How does a small helical protein hold on to a surface where acidic side chains lie among aromatic rings and exposed backbone? Covering the rings displaces water, but any polar group buried along with them needs a new partner. That is the problem posed by our target, a SET domain-containing protein from Euteleostomi.

Here is the target: MALPQGTYETLDDIPAHVWKGLPNSMKLGPSAVNPNRIGVWASRLIPKGKRFGPFVGERKKRSQVTSNVYMWEVYFPASGWMCVDATDPMKGNWLRYVNWARSSQEQNLFPLEINRAIYYKVLRWKPRFKKNKNPHCCIIS

And here is the starting minibinder: DMEGLSEDERQLRIYARNMGRAQGVDLTLADIKSLAAMAMSDPEAKDLGEKMLKLYDYFQEFARQ

In silico complex, binder last:
């Protein structure tokens, strides 16, 4: 099934534990890629190579997952491919709000698997201020 | 089949698995290695993240054509 049209996320819908786990260098606000959703914004320069994580979610088989928007597949030797699924905001951390890139040009974070968990590593950070003179939207794919 | 892979190969497989899910495509390791070999012919690629980024870019460019 496609994502619900107008998957509306608001700041009021963000669970308290997500706010508490948010690094002080990050803010949540309307996404640069999809204005109906929340995105993650860096409030200051984040150096290339900085690593955030792990991506928190429920471990499920792919057949048990209802959306591929908030999940990562990871390989476990005994179980095979599994999903770390954060479709339920109560079961994820702030990284679930990092949006998917529409193109490689938008991407500034890269996923890395470390010890069966996904971390987000900064690929390139353009500290230049554009129309949004403060932070850049964090985008991964 | 992931056992015995180098760290770079393992990361590329995981990356490609996640990159292909929206299209229902599950790229094989051979497919990934072929594309990675093309990207890795660039001597400027230095770490795993940079190599995987180039591979990701190749996938996005070719998949759109």
């Amino acid at each position: 099934m496609a994502l619900p049209q107008g998957t509306y996320e608001t700041l009021d819908d963000i669970p308290a534990h997500v706010w508490k786990g948010l690094p002080n260098s990050m803010k949540l606000g309307p996404s640069a890629v999809n204005p109906n959703r929340i995105g993650v914004w860096a409030s200051r320069l984040i150096p290339k190579g900085k690593r955030f994580g792990p991506f928190v979610g429920e471990r499920k088989k792919r057949s048990q997952v209802t959306s591929n928007v908030y999940m990562w597949e990871v390989y476990f030797p005994a179980s095979g491919w599994m999903c770390v699924d954060a479709t339920d905001p109560m079961k994820g951390n702030w990284l679930r709000y990092v949006n998917w890139a529409r193109s490689s040009q938008e991407q500034n974070l890269f996923p890395l698997e470390i010890n069966r968990a996904i971390y987000y590593k900064v690929l390139r950070w353009k500290p230049r201020f554009k129309k949004n003179k403060n932070p850049h939207c964090c985008i991964i794919s | 089949d992931m056992e015995g892979l180098s760290e770079d190969e393992r990361q590329l497989r995981i990356y490609a698995r996640n990159m292909g899910r929206a299209q229902g495509v599950d790229l094989t390791l051979a497919d990934i290695k072929s594309l990675a070999a093309m990207a890795m012919s660039d001597p400027e690629a230095k770490d795993l993240g940079e190599k995987m980024l180039k591979l990701y870019d190749y996938f996005q460019e070719f998949a759109r054509q």

Every structure and binding change that follows is computed, not measured. We compare each trial with the best design so far, the reference, and substitutions carry forward only when they improve on it.

## Trial 1

We begin with Q11->N + I14->L, which is predicted to bind less strongly than the starting design. In the binder's first helix, Q11 hydrogen-bonds to the backbone of target E113, while I14 rests against target W81 and E113. The variant cannot be placed reliably; perhaps the shorter asparagine fails to reach that backbone.

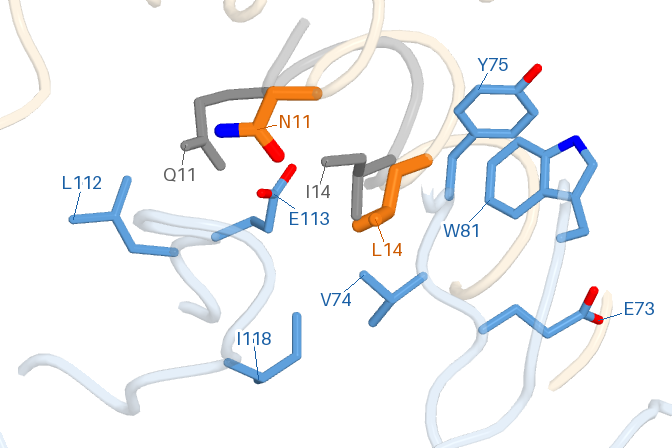
Q11->N + I14->L near target W81, L112 and E113, with old side chains gray, new ones orange and target residues blue. Here and below, any dashes link polar atoms that lie close in one sampled model; the text goes by what most predictions agree on, which may be fewer bonds.

## Trial 2

Relative to the reference, G49->A + Q60->M makes an equivalent binder in the model. These third-helix positions only graze the target beforehand, and neither holds a contact afterward. The binder shifts, its R21 trading target W100 for N68 and E73.

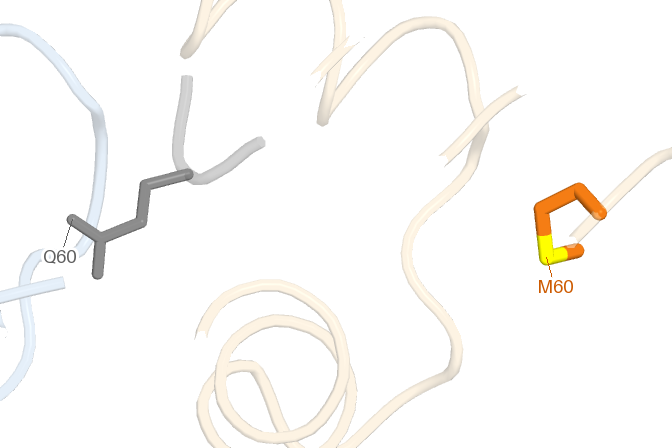
Q60->M, with the old binder overlaid on the new pose and no target residue nearby.

## Trial 3

The model suggests that N18->F + R21->F lowers affinity. Binder N18 and R21 hydrogen-bond to the target backbone at E73 and M71, respectively. Phenyl rings cannot make those bonds, which may be why no convincing arrangement emerges.

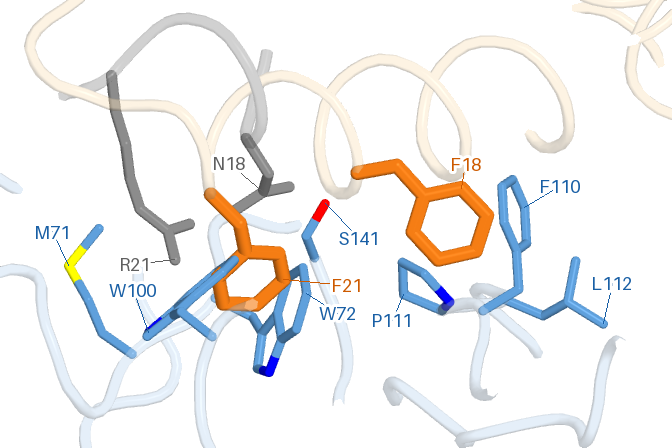
N18->F + R21->F, overlaid on the earlier pose near target M71, W72 and W100.

## Trial 4

The complex with Y15->F + D57->S is predicted to be tighter than the reference. Without its hydroxyl, ring 15 keeps target P111 and exchanges F110 for S141, while position 57 gives up a faint touch on target S104. The binder shifts, and its R21 gains packing on target N68 and a salt bridge to E73. We cannot credit either substitution alone, and both carry forward.

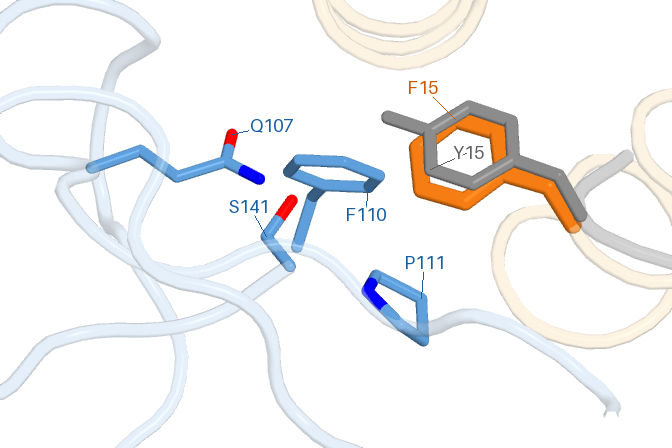
Y15->F beside target F110, P111 and S141.

## Trial 5

Next we assess R10->A + M19->R, and predicted binding is far weaker. Alanine removes the salt bridge to target E113, and arginine puts a charge where methionine lies against target S141. Either could explain why the binder finds no clear position.

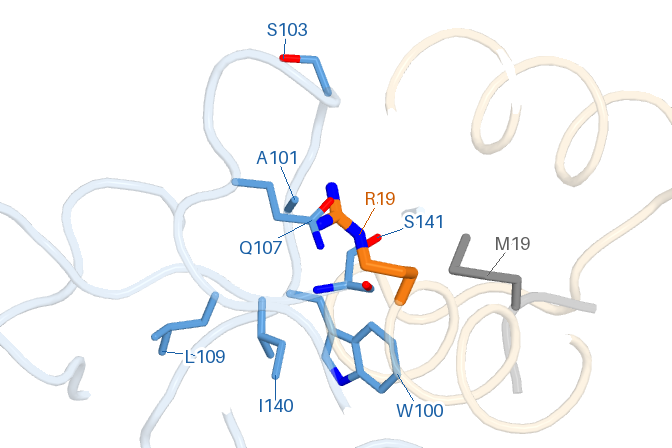
M19->R, overlaid on the earlier pose near target W100 and S141.

## Trial 6

R17->P + R21->M is expected to make a far poorer binder than the reference. Both arginines form salt bridges with target E73, and neither replacement can. Proline probably also disturbs the first helix, and the variant has no dependable placement.

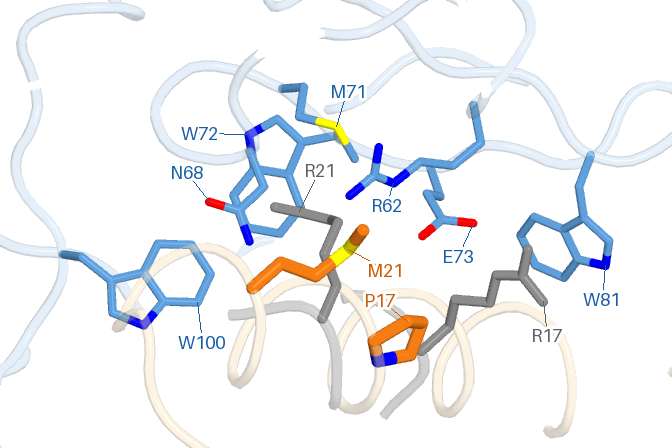
R17->P + R21->M around target M71, E73 and W81.

## Trial 7

The calculation leaves affinity much lower with Q11->I + F15->G. Isoleucine cannot reproduce glutamine's bond to the target's E113 backbone, and glycine deletes the ring covering target P111 and S141. Where this variant sits is uncertain.

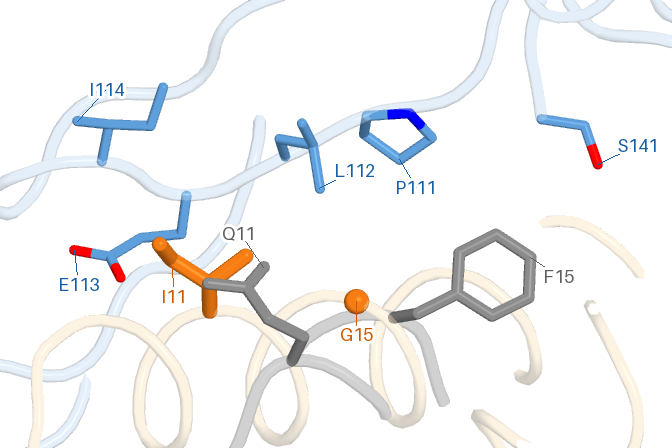
Q11->I + F15->G, overlaid on the earlier pose near target P111, E113 and S141.

## Trial 8

With M2->I + I14->G, the modelled complex is far looser and its geometry unresolved. In the reference, binder M2 reaches from a loop to target Y75 and W81, and I14 also covers W81. Glycine plausibly uncovers that ring while making the helix less stable.

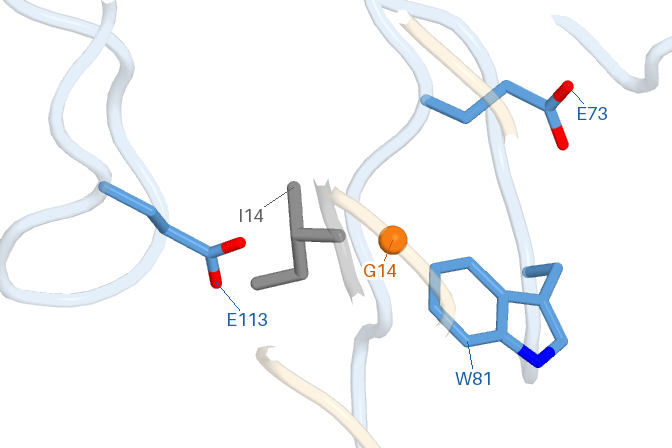
I14->G beside target E73, W81 and E113.

## Trial 9

For R17->E + A22->T, computed binding is much weaker than the reference's. Glutamate would face target E73 with a like charge, and threonine adds a branch where alanine fits against target W100. Repulsion is a reasonable guess, though we have no trustworthy structure.

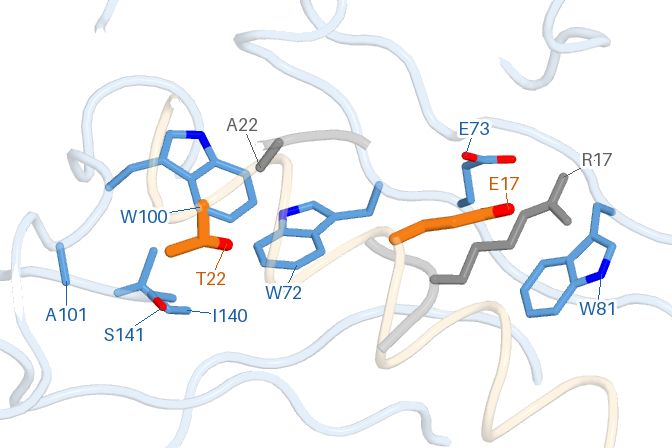
R17->E + A22->T, overlaid on the earlier pose near target E73, W81 and W100.

## Trial 10

Q11->N + E50->R makes a much poorer binder in the prediction, with no settled placement. Binder E50 only brushes target L123, whereas Q11 fits against target L112 and bonds to E113. Suspicion therefore falls again on the shortened amide, although it is never tested alone.

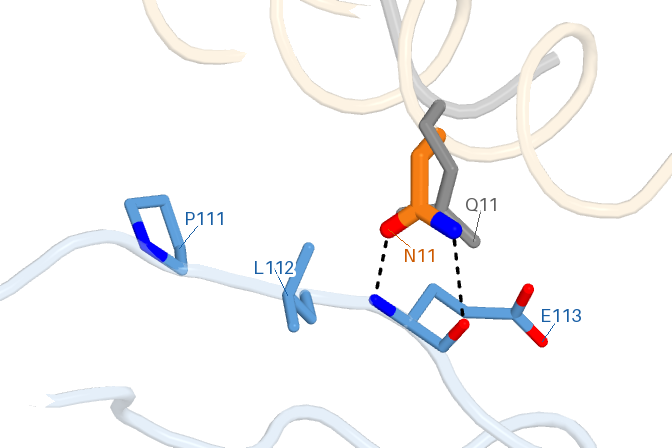
Q11->N beside target P111, L112 and E113.

## Trial 11

The model puts affinity far lower after M2->V + R21->L. Valine has less reach toward target Y75 and W81. Leucine cannot supply arginine's salt bridge to target E73 or its bonds to the N68 and M71 backbone. The new contacts remain unclear.

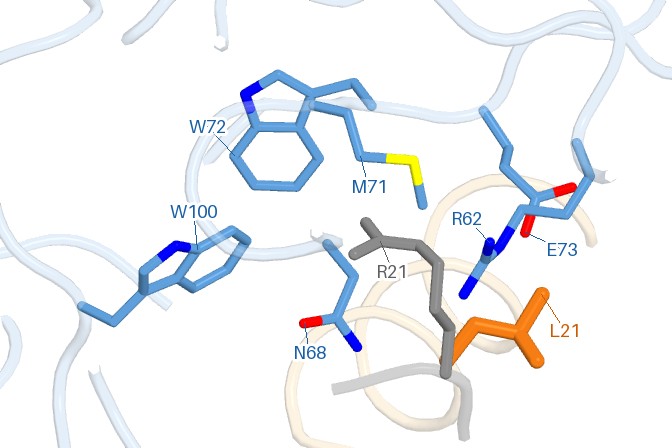
R21->L among target N68, M71 and E73.

## Trial 12

The R17->W + A22->F complex is predicted to hold far less tightly, in no definite orientation. Tryptophan forfeits the charge pairing with target E73, and phenylalanine may crowd target W100. Nearby aromatic residues do not guarantee room for another ring.

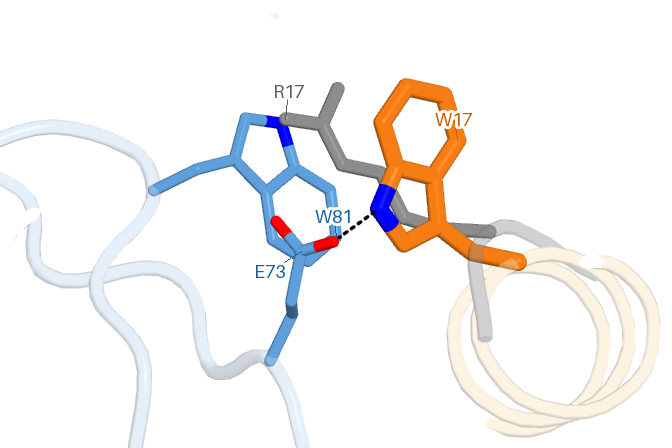
R17->W beside target E73 and W81.

## Trial 13

Turning to Q11->Y + I14->K, we find much weaker predicted binding. A bulky ring replaces the amide bonded to target E113, and a charge replaces the hydrocarbon on target W81. Lysine might in principle pair with E113, but no credible complex appears.

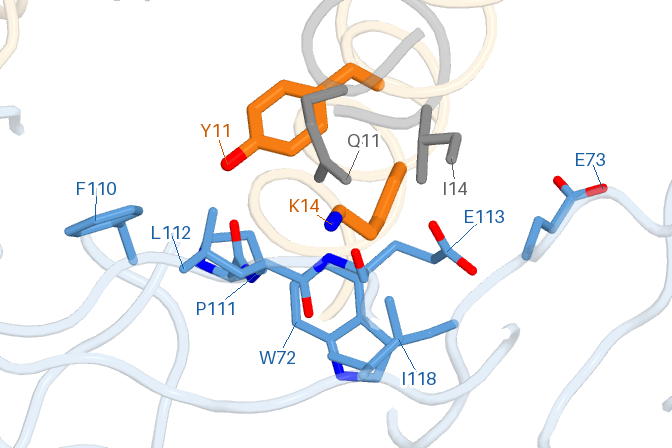
Q11->Y + I14->K, overlaid on the earlier pose near target E73, L112 and E113.

## Trial 14

Against the reference, M2->Y + R10->W gives a far poorer computed binder that cannot be positioned reliably. The flexible methionine on target Y75 and W81 becomes a rigid ring. As in trial 5, the salt bridge to target E113 is removed, suggesting a shared cause.

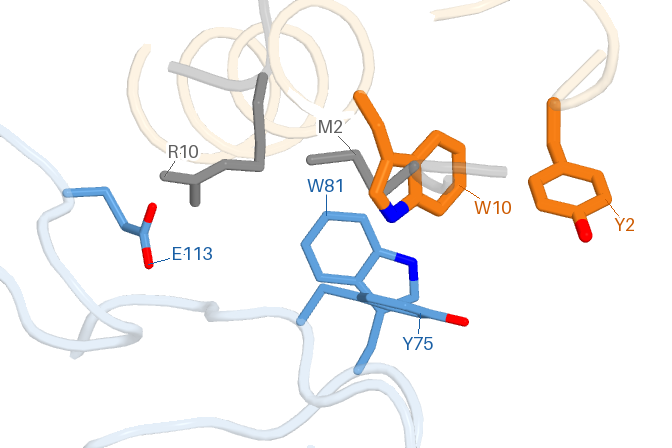
M2->Y + R10->W near target Y75, W81 and E113.

## Trial 15

The model suggests that N18->D + R21->A leaves affinity about where it was. Both positions lose their contacts, including bonds to target N68, M71 and E73, and the binder adopts a different pose. These losses do not explain the tie, but they suggest that the value of binder N18 and R21 depends on the pose.

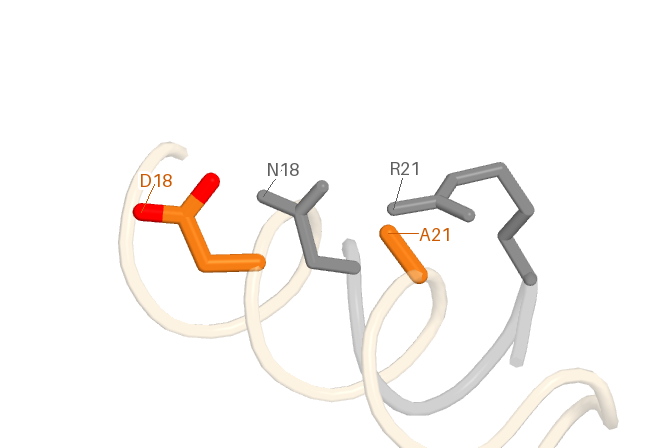
N18->D + R21->A, with the old binder overlaid on the new pose and no target residue nearby.

## Trial 16

With F15->Y + D26->N, the predicted complex is far tighter than the reference. The restored hydroxyl hydrogen-bonds to target Q107, a bond absent at the start, while the ring stays on P111 and S141. Binder R10 adds a bond to the target's E113 backbone, and binder L53 meets target R124.

Loop position 26 has no lasting contact before or after. That makes tyrosine the tempting explanation, but removing a negative charge may also matter. Both substitutions carry forward.

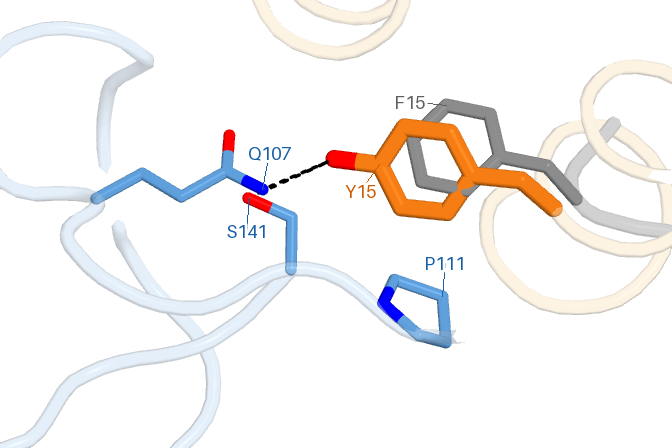
F15->Y beside target Q107, P111 and S141.

## Trial 17

The L53->A + S57->D variant is computed to bind about as strongly as the reference. Alanine only skims target Q107, L123 and R124, where leucine packs, while aspartate gains a hydrogen bond to target S104. Elsewhere, binder R21 loses packing on target M71, and binder Q60 its bond to target R102. The gain may offset the losses.

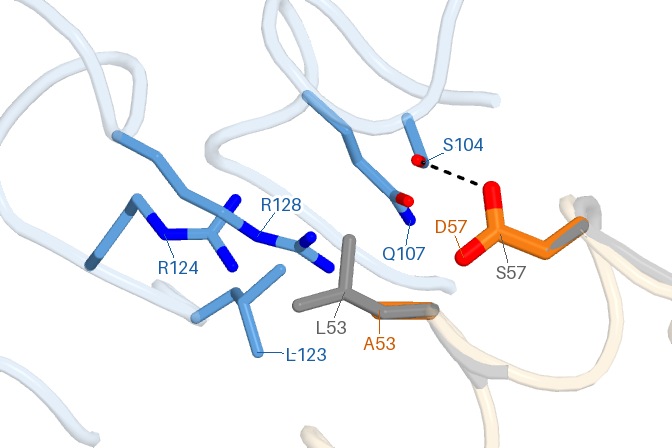
L53->A + S57->D near target S104, Q107, L123 and R124.

## Trial 18

I14->L + L53->A yields a roughly equivalent binder in the model. Leucine keeps target W81 and E113, hinting that Q11->N is the greater liability in trial 1. Alanine again loosens the third helix's packing. Binder Y15 and M19 pick up target W100, while binder M2 leaves target Y75 and W81, and binder Q11 stops packing against target E113.

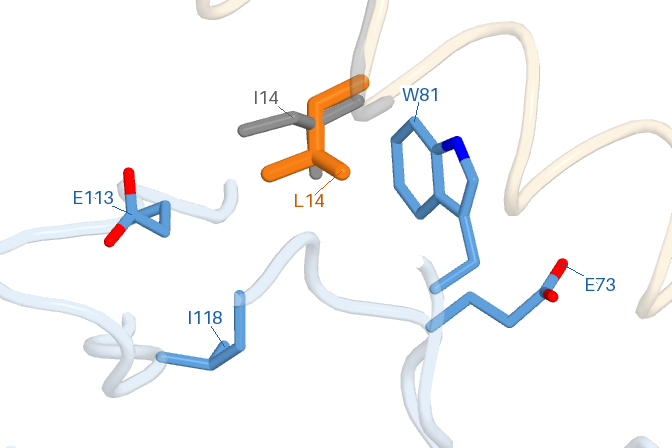
I14->L beside target W81, E113 and I118.

## What this target wants

The best design is that of trial 16, which differs from the start by D26->N + D57->S: DMEGLSEDERQLRIYARNMGRAQGVNLTLADIKSLAAMAMSDPEAKDLGEKMLKLYSYFQEFARQ

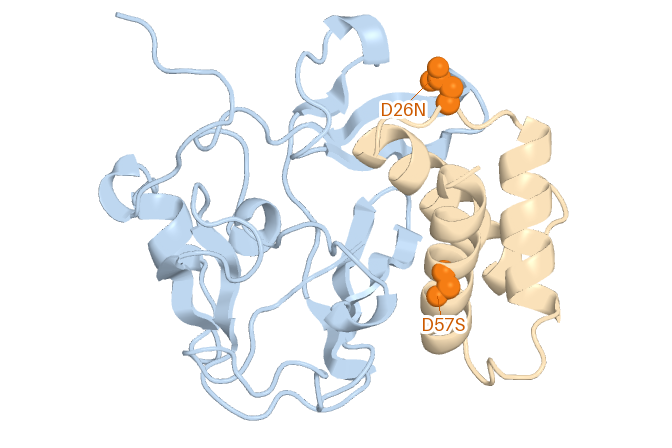
The final complex, target pale blue and binder pale orange, with side chains changed from the start as orange spheres.

The predictions favor a first helix that meets the target's acids with arginines: R10 for target E113, and R17 for target E73. They also favor glutamine at 11 to reach the target backbone, isoleucine or leucine at 14 to cover target W81, and a ring at 15, with tyrosine able to bond to target Q107. Binder N18 and R21 secure the target backbone in this pose, although another pose does comparably without them.

Around that core, binder A22 fits against target W100, and the third helix lays L48 and M52 on target F110 and Y56 on target S141. Positions 53 and 57 appear more forgiving.

Since substitutions always come in pairs here, individual preferences remain inferences. Still, the predictions argue against removing the charges at 10 and 17, replacing Q11, or putting glycine or proline into the first helix's binding face.